User: The target is a DUF2283 domain-containing protein from Corynebacterium: MNFEYDPEADAAYLTLTQSGVLPEQQISAITTEGMEGEIEIDVDENGKVIGIEFVNASLILPSDFLKKSNRIS

The starting binder is an antibody Fv: VH: QVQLQQSGPRLVRPSQTLSLTCAISGDPDSSGRQAYSWIRQSPSRGLEWLGRTISGRTWRNEYAVSVKSRITVNPDTSRNQFTLQLNSVTPEDTALYYCARENNPGRNQRLEYWGQGTLVTVSS VL: QSALTQPASVSGSPGQSITISCTGTSSDDVDMDYVTWYQQHPDKAPKVLLYYASRRPSGVSSRFSGSKSGNTASLTISGLQAEDQADYHCSSYKGFFRLVFGGGTKLTVL

Here is the predicted structure of the unmutated complex.
């Protein structure tokens, strides 16, 4: 399980698989009132959740958690 | 069948703003994330991604570092269009400009649908 | 300078197989799992041939195949035909959103 943060995009991604499994579908625009971003869920060809994207990550994730993430440029 | 139709001037003078419009028709699926990009092509640089706009709670933009200080992409959902504005152009901005739509989903971000291209010359 | 490197040109004869490479630089963290190959005929917009390095959209001939190994993706065109003469571009992403293109490869069918 690998969590990555791209500060230029302000997006983060949780990878749930170690293999090169690729997304086929996405559940998108998951948000609620008071949440200043959204979540996207990647699903593979077998119906398994393989990743979770956090859009406007600095606004919807705890700052302490985000500081521990692997950063990408 | 998503179709992208471009319009805008073909000649722009140095220091002016290049403005192009991309009209979208035939939207096949509105349940997912929609993302639209501007790309340009020149003999010296090949294909160069300039930036995109992405649907969501509000539309958001992401820009290439090389043009970030000069570029704006504006969605116009009421007219089913987006525009590119590139400020302070120089002859180095002369290129064939394309708009394109990503074929969702998620990390499957390929440019499936392209406009016809607009050759823009920046010259005095 | 480009995060993805392609040969400038390749050539082949009708019926032969040819391969076009697309190599990422290790310092740019380009994800080769997300390589897309585009075919571009003169005066036309690029068209997707392959995505996810090797997956073929419906309507694209099985003569086009892709693979990757390490930091290099490869497009193979088998049974080369005259209409395959075109420019070929690879793309991927730096990070999650910064689309990058290779320099393009001109394929000449002799």
């Amino acid at each position: 399980m690998n969590f990555e943060y791209d500060p230029e995009a302000d997006a983060a991604y949780l990878t749930l698989t170690q293999s090169g499994v690729l997304p086929e579908q996405q559940i998108s625009a998951i948000t609620t009132e008071g949440m200043e971003g959204e979540i996207e869920i990647d699903v593979d060809e077998n119906g398994k959740v393989i990743g979770i994207e956090f859009v406007n990550a600095s606004l919807i994730l705890p700052s302490d958690f985000l500081k521990k993430s692997n950063r990408i440029s | 069948q998503v179709q992208l139709q471009q319009s805008g001037p073909r000649l722009v003078r140095p220091s002016q703003t290049l403005s192009l419009t991309c009209a979208i028709s035939g939207d096949p699926d509105s349940s997912g994330r929609q993302a639209y990009s501007w790309i340009r092509q020149s003999p010296s640089r090949g294909l160069e991604w300039l930036g995109r706009t992405i649907s969501g709670r509000t539309w958001r933009n992401e820009y290439a570092v090389s043009v970030k200080s000069r570029i704006t992409v504006n969605p116009d959902t009421s007219r089913n269009q987006f525009t590119l504005q590139l400020n302070s152009v120089t002859p180095e901005d002369t290129a064939l400009y394309y708009c394109a739509r990503e074929n969702n989903p998620g990390r499957n971000q390929r440019l499936e649908y392209w406009g016809q291209g607009t050759l823009v010359t920046v010259s005095s | 300078q480009s995060a993805l490197t392609q040969p400038a040109s390749v050539s082949g004869s009708p019926g032969q197989s040819i391969t076009i490479s697309c190599t990422g630089t290790s310092s740019d963290d380009v994800d080769m799992d997300y390589v897309t190959w585009y075919q571009q005929h003169p005066d036309k917009a690029p068209k997707v041939l392959l995505y996810y390095a090797s997956r073929r959209p419906s309507g694209v001939s099985s003569r086009f195949s892709g693979s990757k190994s390490g930091n290099t993706a490869s497009l193979t065109i088998s049974g080369l035909q005259a209409e395959d003469q075109a420019d070929y571009h690879c793309s991927s992403y730096k990070g999650f959103f910064r689309l990058v293109f290779g320099g393009g490869t001109k394929l000449t069918v002799l």

What is the site like?

Advisor: It is an acidic surface of strands and loops. Numbering sequentially along each chain, heavy Arg33 forms a salt bridge with target Glu53, light Arg55 with target Glu24, and light Arg98 with target Asp6 and Glu8. Light Tyr34 and Tyr52 rest against target Leu22, while light Phe96 lies on target Glu4, Tyr13 and Ile72. Every structure and outcome here is computed, not measured.

User: What does heavy Gly32Ala + heavy Ser55Asn do?

Advisor: Predicted binding is essentially unchanged, so the starting design stays. In CDR-H1, alanine grazes target Ser28 just as glycine does. In CDR-H2, asparagine gives up only a marginal contact with target Glu38.

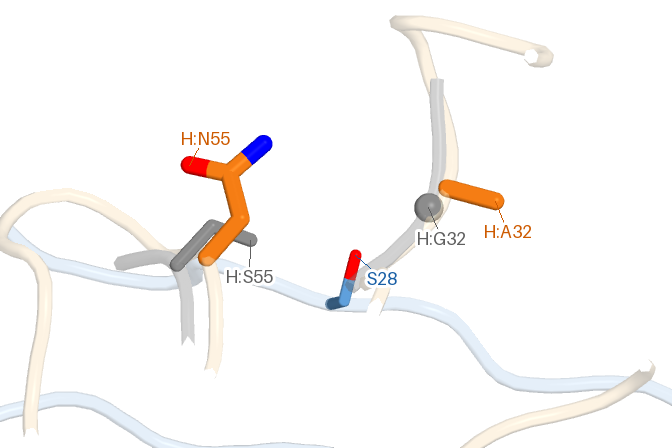
Heavy Gly32Ala + heavy Ser55Asn with target Ser28, showing old side chains in gray, new ones in orange and target residues in blue. Here and below, any dashes link polar atoms that lie close in one sampled model; the text counts only contacts that most of the models share.

User: And light Phe96Leu + light Arg98Lys, in CDR-L3?

Advisor: This mutant ranks about the same and is not kept. Leucine retains the ring's packing against target Tyr13 and Ile72, trading Glu4 for Ala12. Lysine keeps the salt bridge to target Glu8 but loses Asp6 and the Ser73 backbone. New packing elsewhere may compensate.

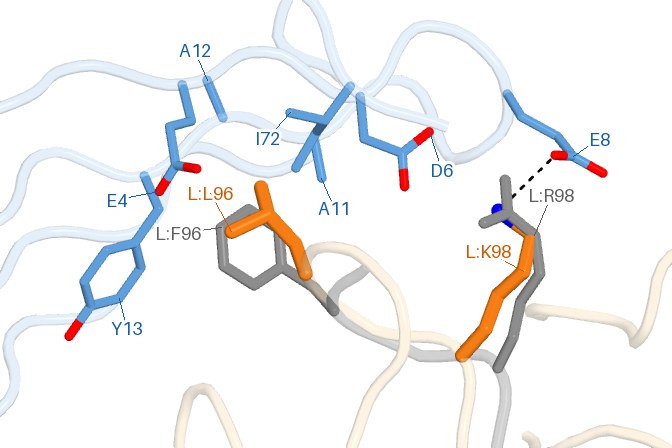
Light Phe96Leu + light Arg98Lys with target Glu4, Asp6, Glu8, Tyr13 and Ile72.

User: What about heavy Arg107Gly, in CDR-H3?

Advisor: Predicted affinity holds level, and arginine stays. Its packing on target Tyr13 gives way to glycine's faint contact with target Gln26, suggesting that the side chain contributes little in this pose.

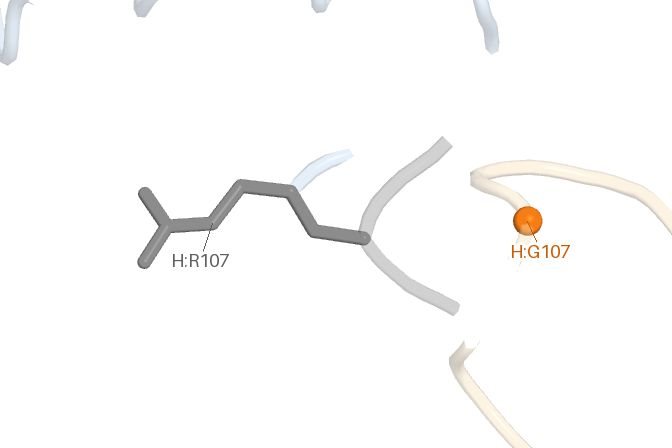
Heavy Arg107Gly, with the old binder laid onto the new pose.

User: How does heavy Gly56Ser + light Asp33Arg fare?

Advisor: The pair is computed to be neutral and is set aside. Serine in CDR-H2 turns a slight contact with target Glu38 into a hydrogen bond. In CDR-L1, aspartate skims target Gly20 and Leu22, and arginine skims only Leu22.

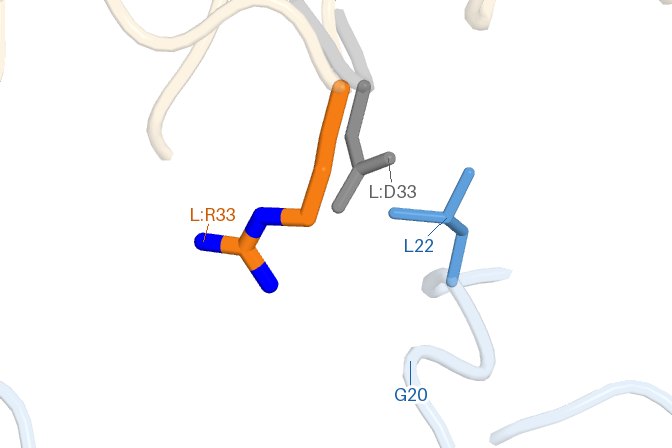
Light Asp33Arg with target Gly20 and Leu22.

User: What happens with light Phe97Ile?

Advisor: Predicted binding is improved, making this the best design so far. The CDR-L3 phenylalanine packs against target Ala9, whereas isoleucine only brushes target Asp6, Ala9 and Ala11. Heavy Glu62 also comes near the like charge of target Glu53. These contacts do not explain the gain.

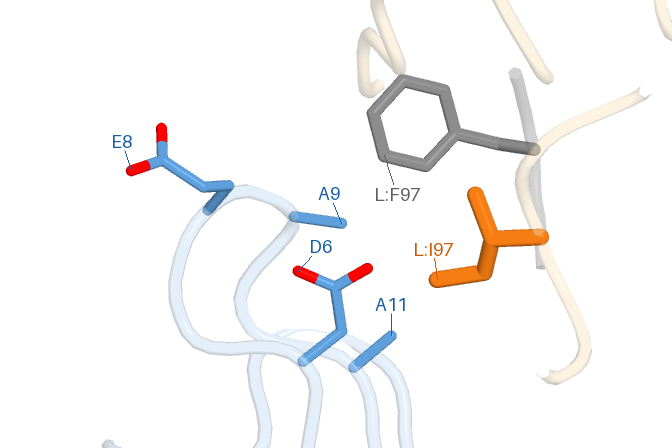
Light Phe97Ile with target Asp6, Glu8, Ala9 and Ala11.

User: And heavy Arg57His + light Asp33Leu?

Advisor: It ranks worse and is dropped. In CDR-H2, arginine's salt bridge to target Glu36 is lost; histidine lies against target Thr31, with a backbone hydrogen bond to Glu38. Leucine replaces aspartate's hydrogen bond to the target Gly20 backbone with packing on Gly20 and Leu22, while light Tyr34 loses target Leu22 and Pro23. Either mutation could be responsible.

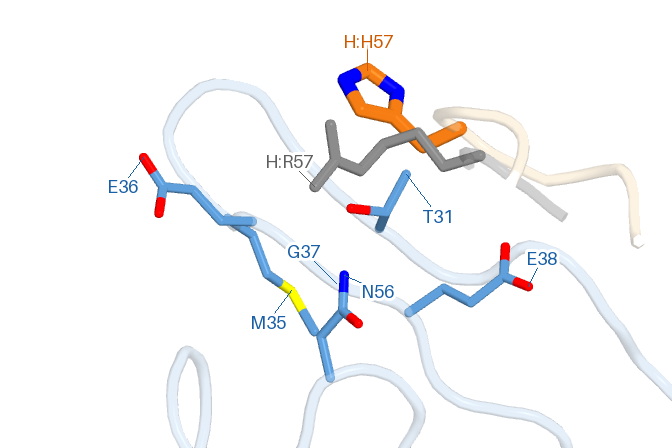
Heavy Arg57His with target Thr31, Glu36 and Glu38.

User: What about light Gly95Met + light Ile97Met?

Advisor: Predicted affinity is lower, so neither is kept. In CDR-L3, light Met95 presses against target Ile72 and Ser73, where glycine only grazes Ile72. Light Met97 reaches target Glu53 instead of hovering by Ala9. Light Arg98 loses its hydrogen bond to the target Ser73 backbone, possibly through crowding.

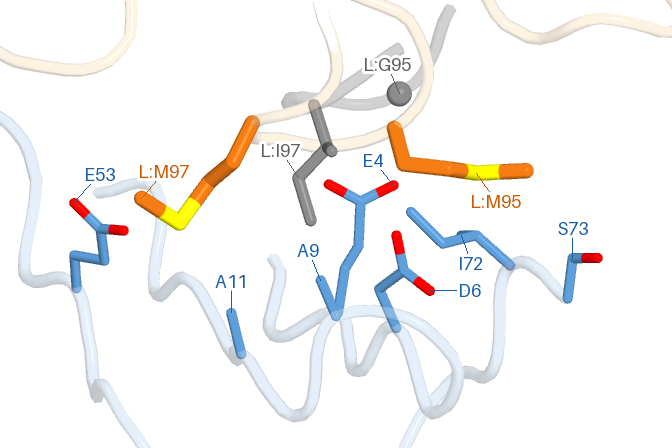
Light Gly95Met + light Ile97Met with target Ala9, Glu53, Ile72 and Ser73.

User: How about heavy Arg60Lys + light Met32Tyr?

Advisor: This ranks better and becomes the best design so far. Arginine in CDR-H2 leans on target Val55, while lysine hydrogen-bonds to target Asn56 and the Ala9 backbone. Light position 32, in CDR-L1, has no stable contact either way. Heavy Arg107 also gains a salt bridge to target Glu4. The new polar contacts may help, but neither mutation is tested alone.

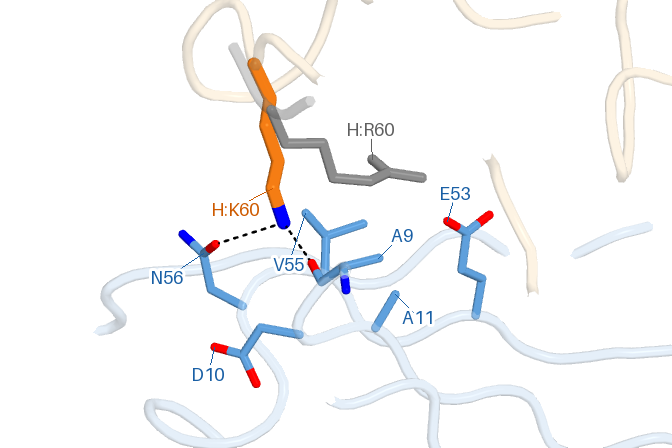
Heavy Arg60Lys with target Ala9, Val55 and Asn56.

User: What does heavy Arg57Gly + light Tyr52Phe do?

Advisor: Predicted binding is greatly reduced, and the pair is discarded. Glycine keeps the backbone hydrogen bond to target Glu38 but loses arginine's packing on Thr31, Glu36 and Glu38. In CDR-L2, phenylalanine still covers target Gly20 and Leu22 and adds Val21, but lacks the hydroxyl to bond with the Gly20 backbone. Both losses could matter.

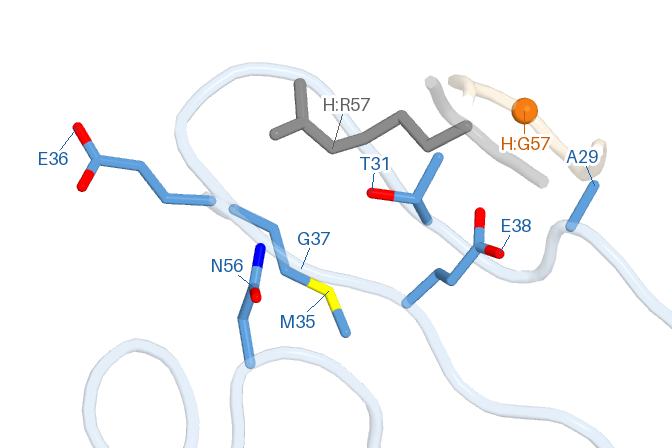
Heavy Arg57Gly with target Thr31, Glu36 and Glu38.

User: And heavy Pro105Tyr + light Asp33Thr?

Advisor: By the model, this mutant is far less likely to bind, so it is dropped. Proline in CDR-H3 lies along target Pro23 through Gln26; tyrosine meets target Val55 instead, and the pose shifts. Threonine loses aspartate's hydrogen bond to target Ser19 and just grazes Leu22. The bulky ring may not fit proline's place, though the two effects cannot be separated.

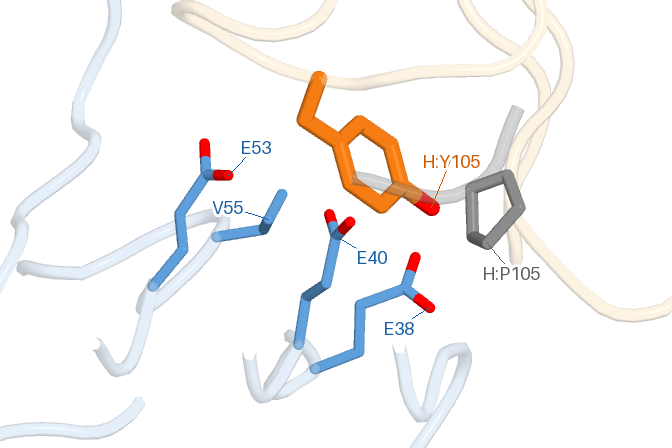
Heavy Pro105Tyr with target Glu38, Glu40, Glu53 and Val55, the old binder laid onto the new pose.

User: What about heavy Asn108Tyr + light Ile97Tyr?

Advisor: Predicted affinity is higher, and both mutations are carried forward. Light Tyr97 keeps the packing isoleucine now makes on target Ala9, adds Ala11 and hydrogen-bonds to Glu53. A ring with a hydroxyl plausibly suits small nonpolar residues beside a carboxylate. In CDR-H3, heavy Tyr108 brushes target Ile72 where asparagine has no lasting contact, and may share the credit. The gain comes despite heavy Arg107 losing its bridge to target Glu4.

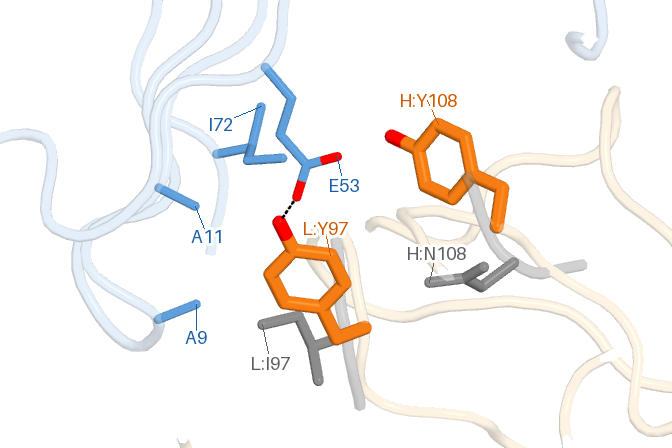
Heavy Asn108Tyr + light Ile97Tyr with target Ala9, Ala11, Glu53 and Ile72.

User: How does heavy Gly56Ser + heavy Arg57Ser + heavy Gln109His + light Asp31Asn fare?

Advisor: The set is computed to be favorable and gives the best design so far. Heavy Ser56 grazes target Glu38, as glycine does. Heavy Ser57 gives up arginine's contacts with target Met35 through Glu38, heavy His109 loses a faint contact with target Pro23, and light position 31 remains out of contact.

The pose shifts, however: heavy Arg33 exchanges salt bridges with target Glu40 and Glu53 for one with Glu38, and heavy Thr58 settles on target Gly37. The benefit may come from this repositioning, with no single mutation identifiable as its cause.

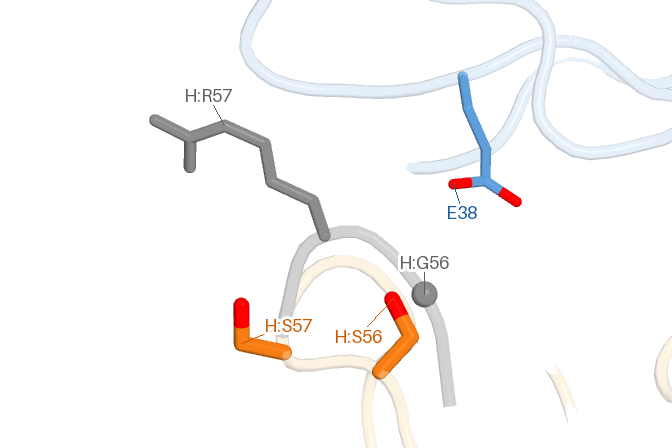
Heavy Gly56Ser + heavy Arg57Ser with target Glu38, the old binder laid onto the new pose.

User: What happens with heavy Arg107Asn?

Advisor: It ranks far worse, so arginine stays. Asparagine keeps the backbone hydrogen bond to target Glu53 and packs there, but loses the Glu4 salt bridge and Tyr13 packing. Arginine's reach and charge seem to matter in this pose. Glycine is tolerated in the starting design, which has no such bridge to lose.

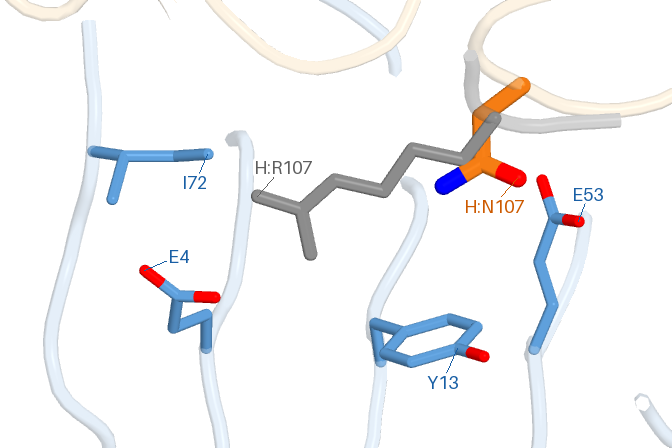
Heavy Arg107Asn with target Glu4, Tyr13, Glu53 and Ile72.

User: And light Gly95Asn?

Advisor: Predicted binding is sharply reduced, and glycine is retained. Asparagine packs against target Asp6 and Ser73, where glycine only skims Asp6 and Ile72. More contact need not help: the loop may lack room for a side chain, or need a backbone shape that glycine adopts most easily.

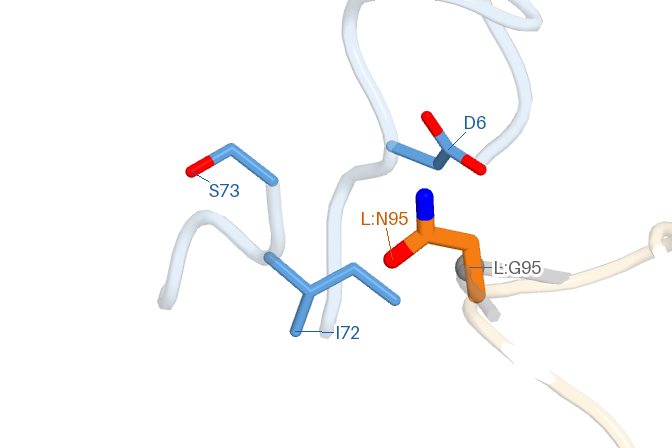
Light Gly95Asn with target Asp6, Ile72 and Ser73.

User: What about light Tyr34Gln + light Gly95Ala?

Advisor: The pair is computed to be unfavorable and is not kept. Glutamine in CDR-L1 loses tyrosine's packing on target Leu22, and alanine sits against target Ser73. Heavy Tyr108 gains packing on target Tyr13, Leu22 and Pro23, apparently too little to compensate. This fits a preference for light Gly95, though the lost ring could also account for it.

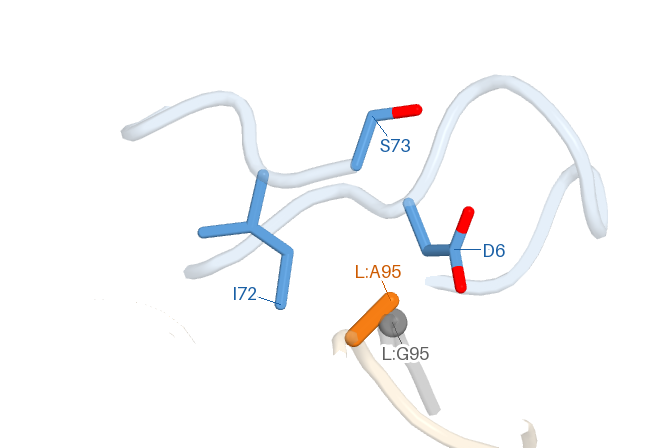
Light Gly95Ala with target Asp6, Ile72 and Ser73.

User: What does heavy Gly106Tyr do?

Advisor: Predicted affinity is much lower, so the mutation is dropped. This CDR-H3 glycine lightly touches target Glu40 and Glu53, and tyrosine only grazes Gln26 and Glu53. Neighboring heavy Arg107 loses both its bridge to target Glu4 and its backbone bond to Glu53, suggesting that the bulk distorts the loop.

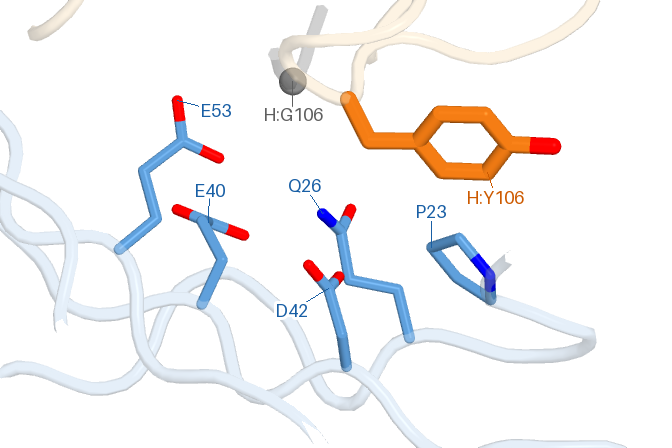
Heavy Gly106Tyr with target Gln26, Glu40 and Glu53.

User: And heavy Lys60Val + heavy Gly106His + heavy Arg107Asn + light Arg98Tyr?

Advisor: This mutant ranks far worse and is set aside. Heavy Val60 and light Tyr98 lose their predecessors' faint contacts around target Glu8. Heavy His106 packs on target Tyr13 and hydrogen-bonds to Glu53, but heavy Asn107 leaves target Glu4, Tyr13 and Glu53 for Pro23, and the pose shifts. That agrees with the single mutants at heavy 106 and 107 on this design, without isolating a cause.

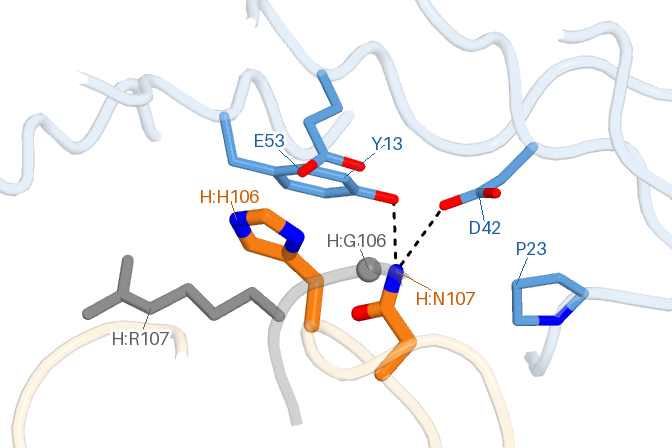
Heavy Gly106His + heavy Arg107Asn with target Tyr13, Pro23 and Glu53, the old binder laid onto the new pose.

User: How about heavy Thr58Ile + light Tyr93Glu?

Advisor: By the model it is less likely to bind, and neither mutation is kept. In CDR-H2, isoleucine preserves threonine's contact with target Gly37 and backbone bond to Asn56, but not its packing on Glu38. Light position 93, in CDR-L3, has no stable contact either way, though added negative charge may be unwelcome near an acidic target. Heavy Arg107 also loses its bridge to target Glu4.

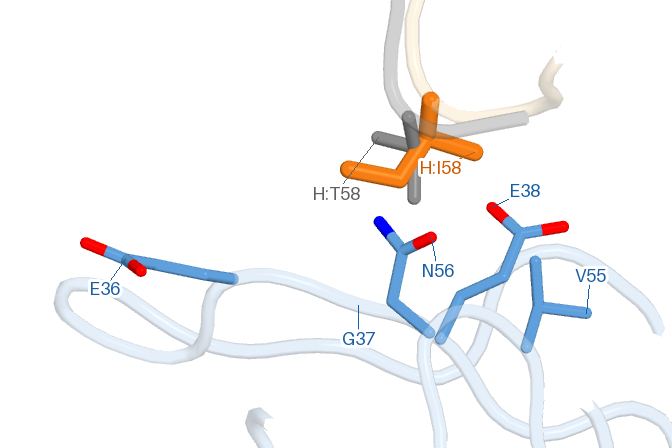
Heavy Thr58Ile with target Gly37, Glu38 and Asn56.

User: Which design is best overall?

Advisor: It carries heavy Gly56Ser + Arg57Ser + Arg60Lys + Asn108Tyr + Gln109His and light Asp31Asn + Met32Tyr + Phe97Tyr. It ranks far better than the start, and its interface is predicted with confidence.

Its sequence is: VH: QVQLQQSGPRLVRPSQTLSLTCAISGDPDSSGRQAYSWIRQSPSRGLEWLGRTISSSTWKNEYAVSVKSRITVNPDTSRNQFTLQLNSVTPEDTALYYCARENNPGRYHRLEYWGQGTLVTVSS VL: QSALTQPASVSGSPGQSITISCTGTSSDDVNYDYVTWYQQHPDKAPKVLLYYASRRPSGVSSRFSGSKSGNTASLTISGLQAEDQADYHCSSYKGFYRLVFGGGTKLTVL

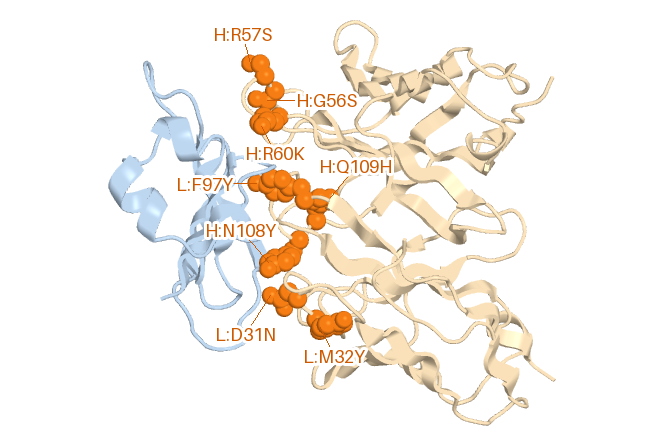
The final complex, with the target pale blue, the binder pale orange and side chains that differ from the start as orange spheres.

User: What does this target want from a binder?

Advisor: The predictions favor positive side chains placed against its glutamates: heavy Arg107 at target Glu4, heavy Arg33 at Glu38, heavy framework Lys68 at Glu8 and light Arg55 at Glu24. Aromatic rings supply much of the packing, with light Tyr34 and Tyr52 on target Leu22, light Phe96 across target Tyr13 and Ile72, and light Tyr97 on target Ala9 and Ala11, bonding to Glu53. Heavy Thr58 and Trp59 combine packing and hydrogen bonds around target Glu38.

In this pose, the predictions favor keeping glycine at light 95 and heavy 106, and arginine at heavy 107. Less certainly, because the evidence comes from paired mutations, they argue against replacing heavy Pro105, heavy Thr58, light Tyr34 or light Tyr52, and against adding negative charge at light 93.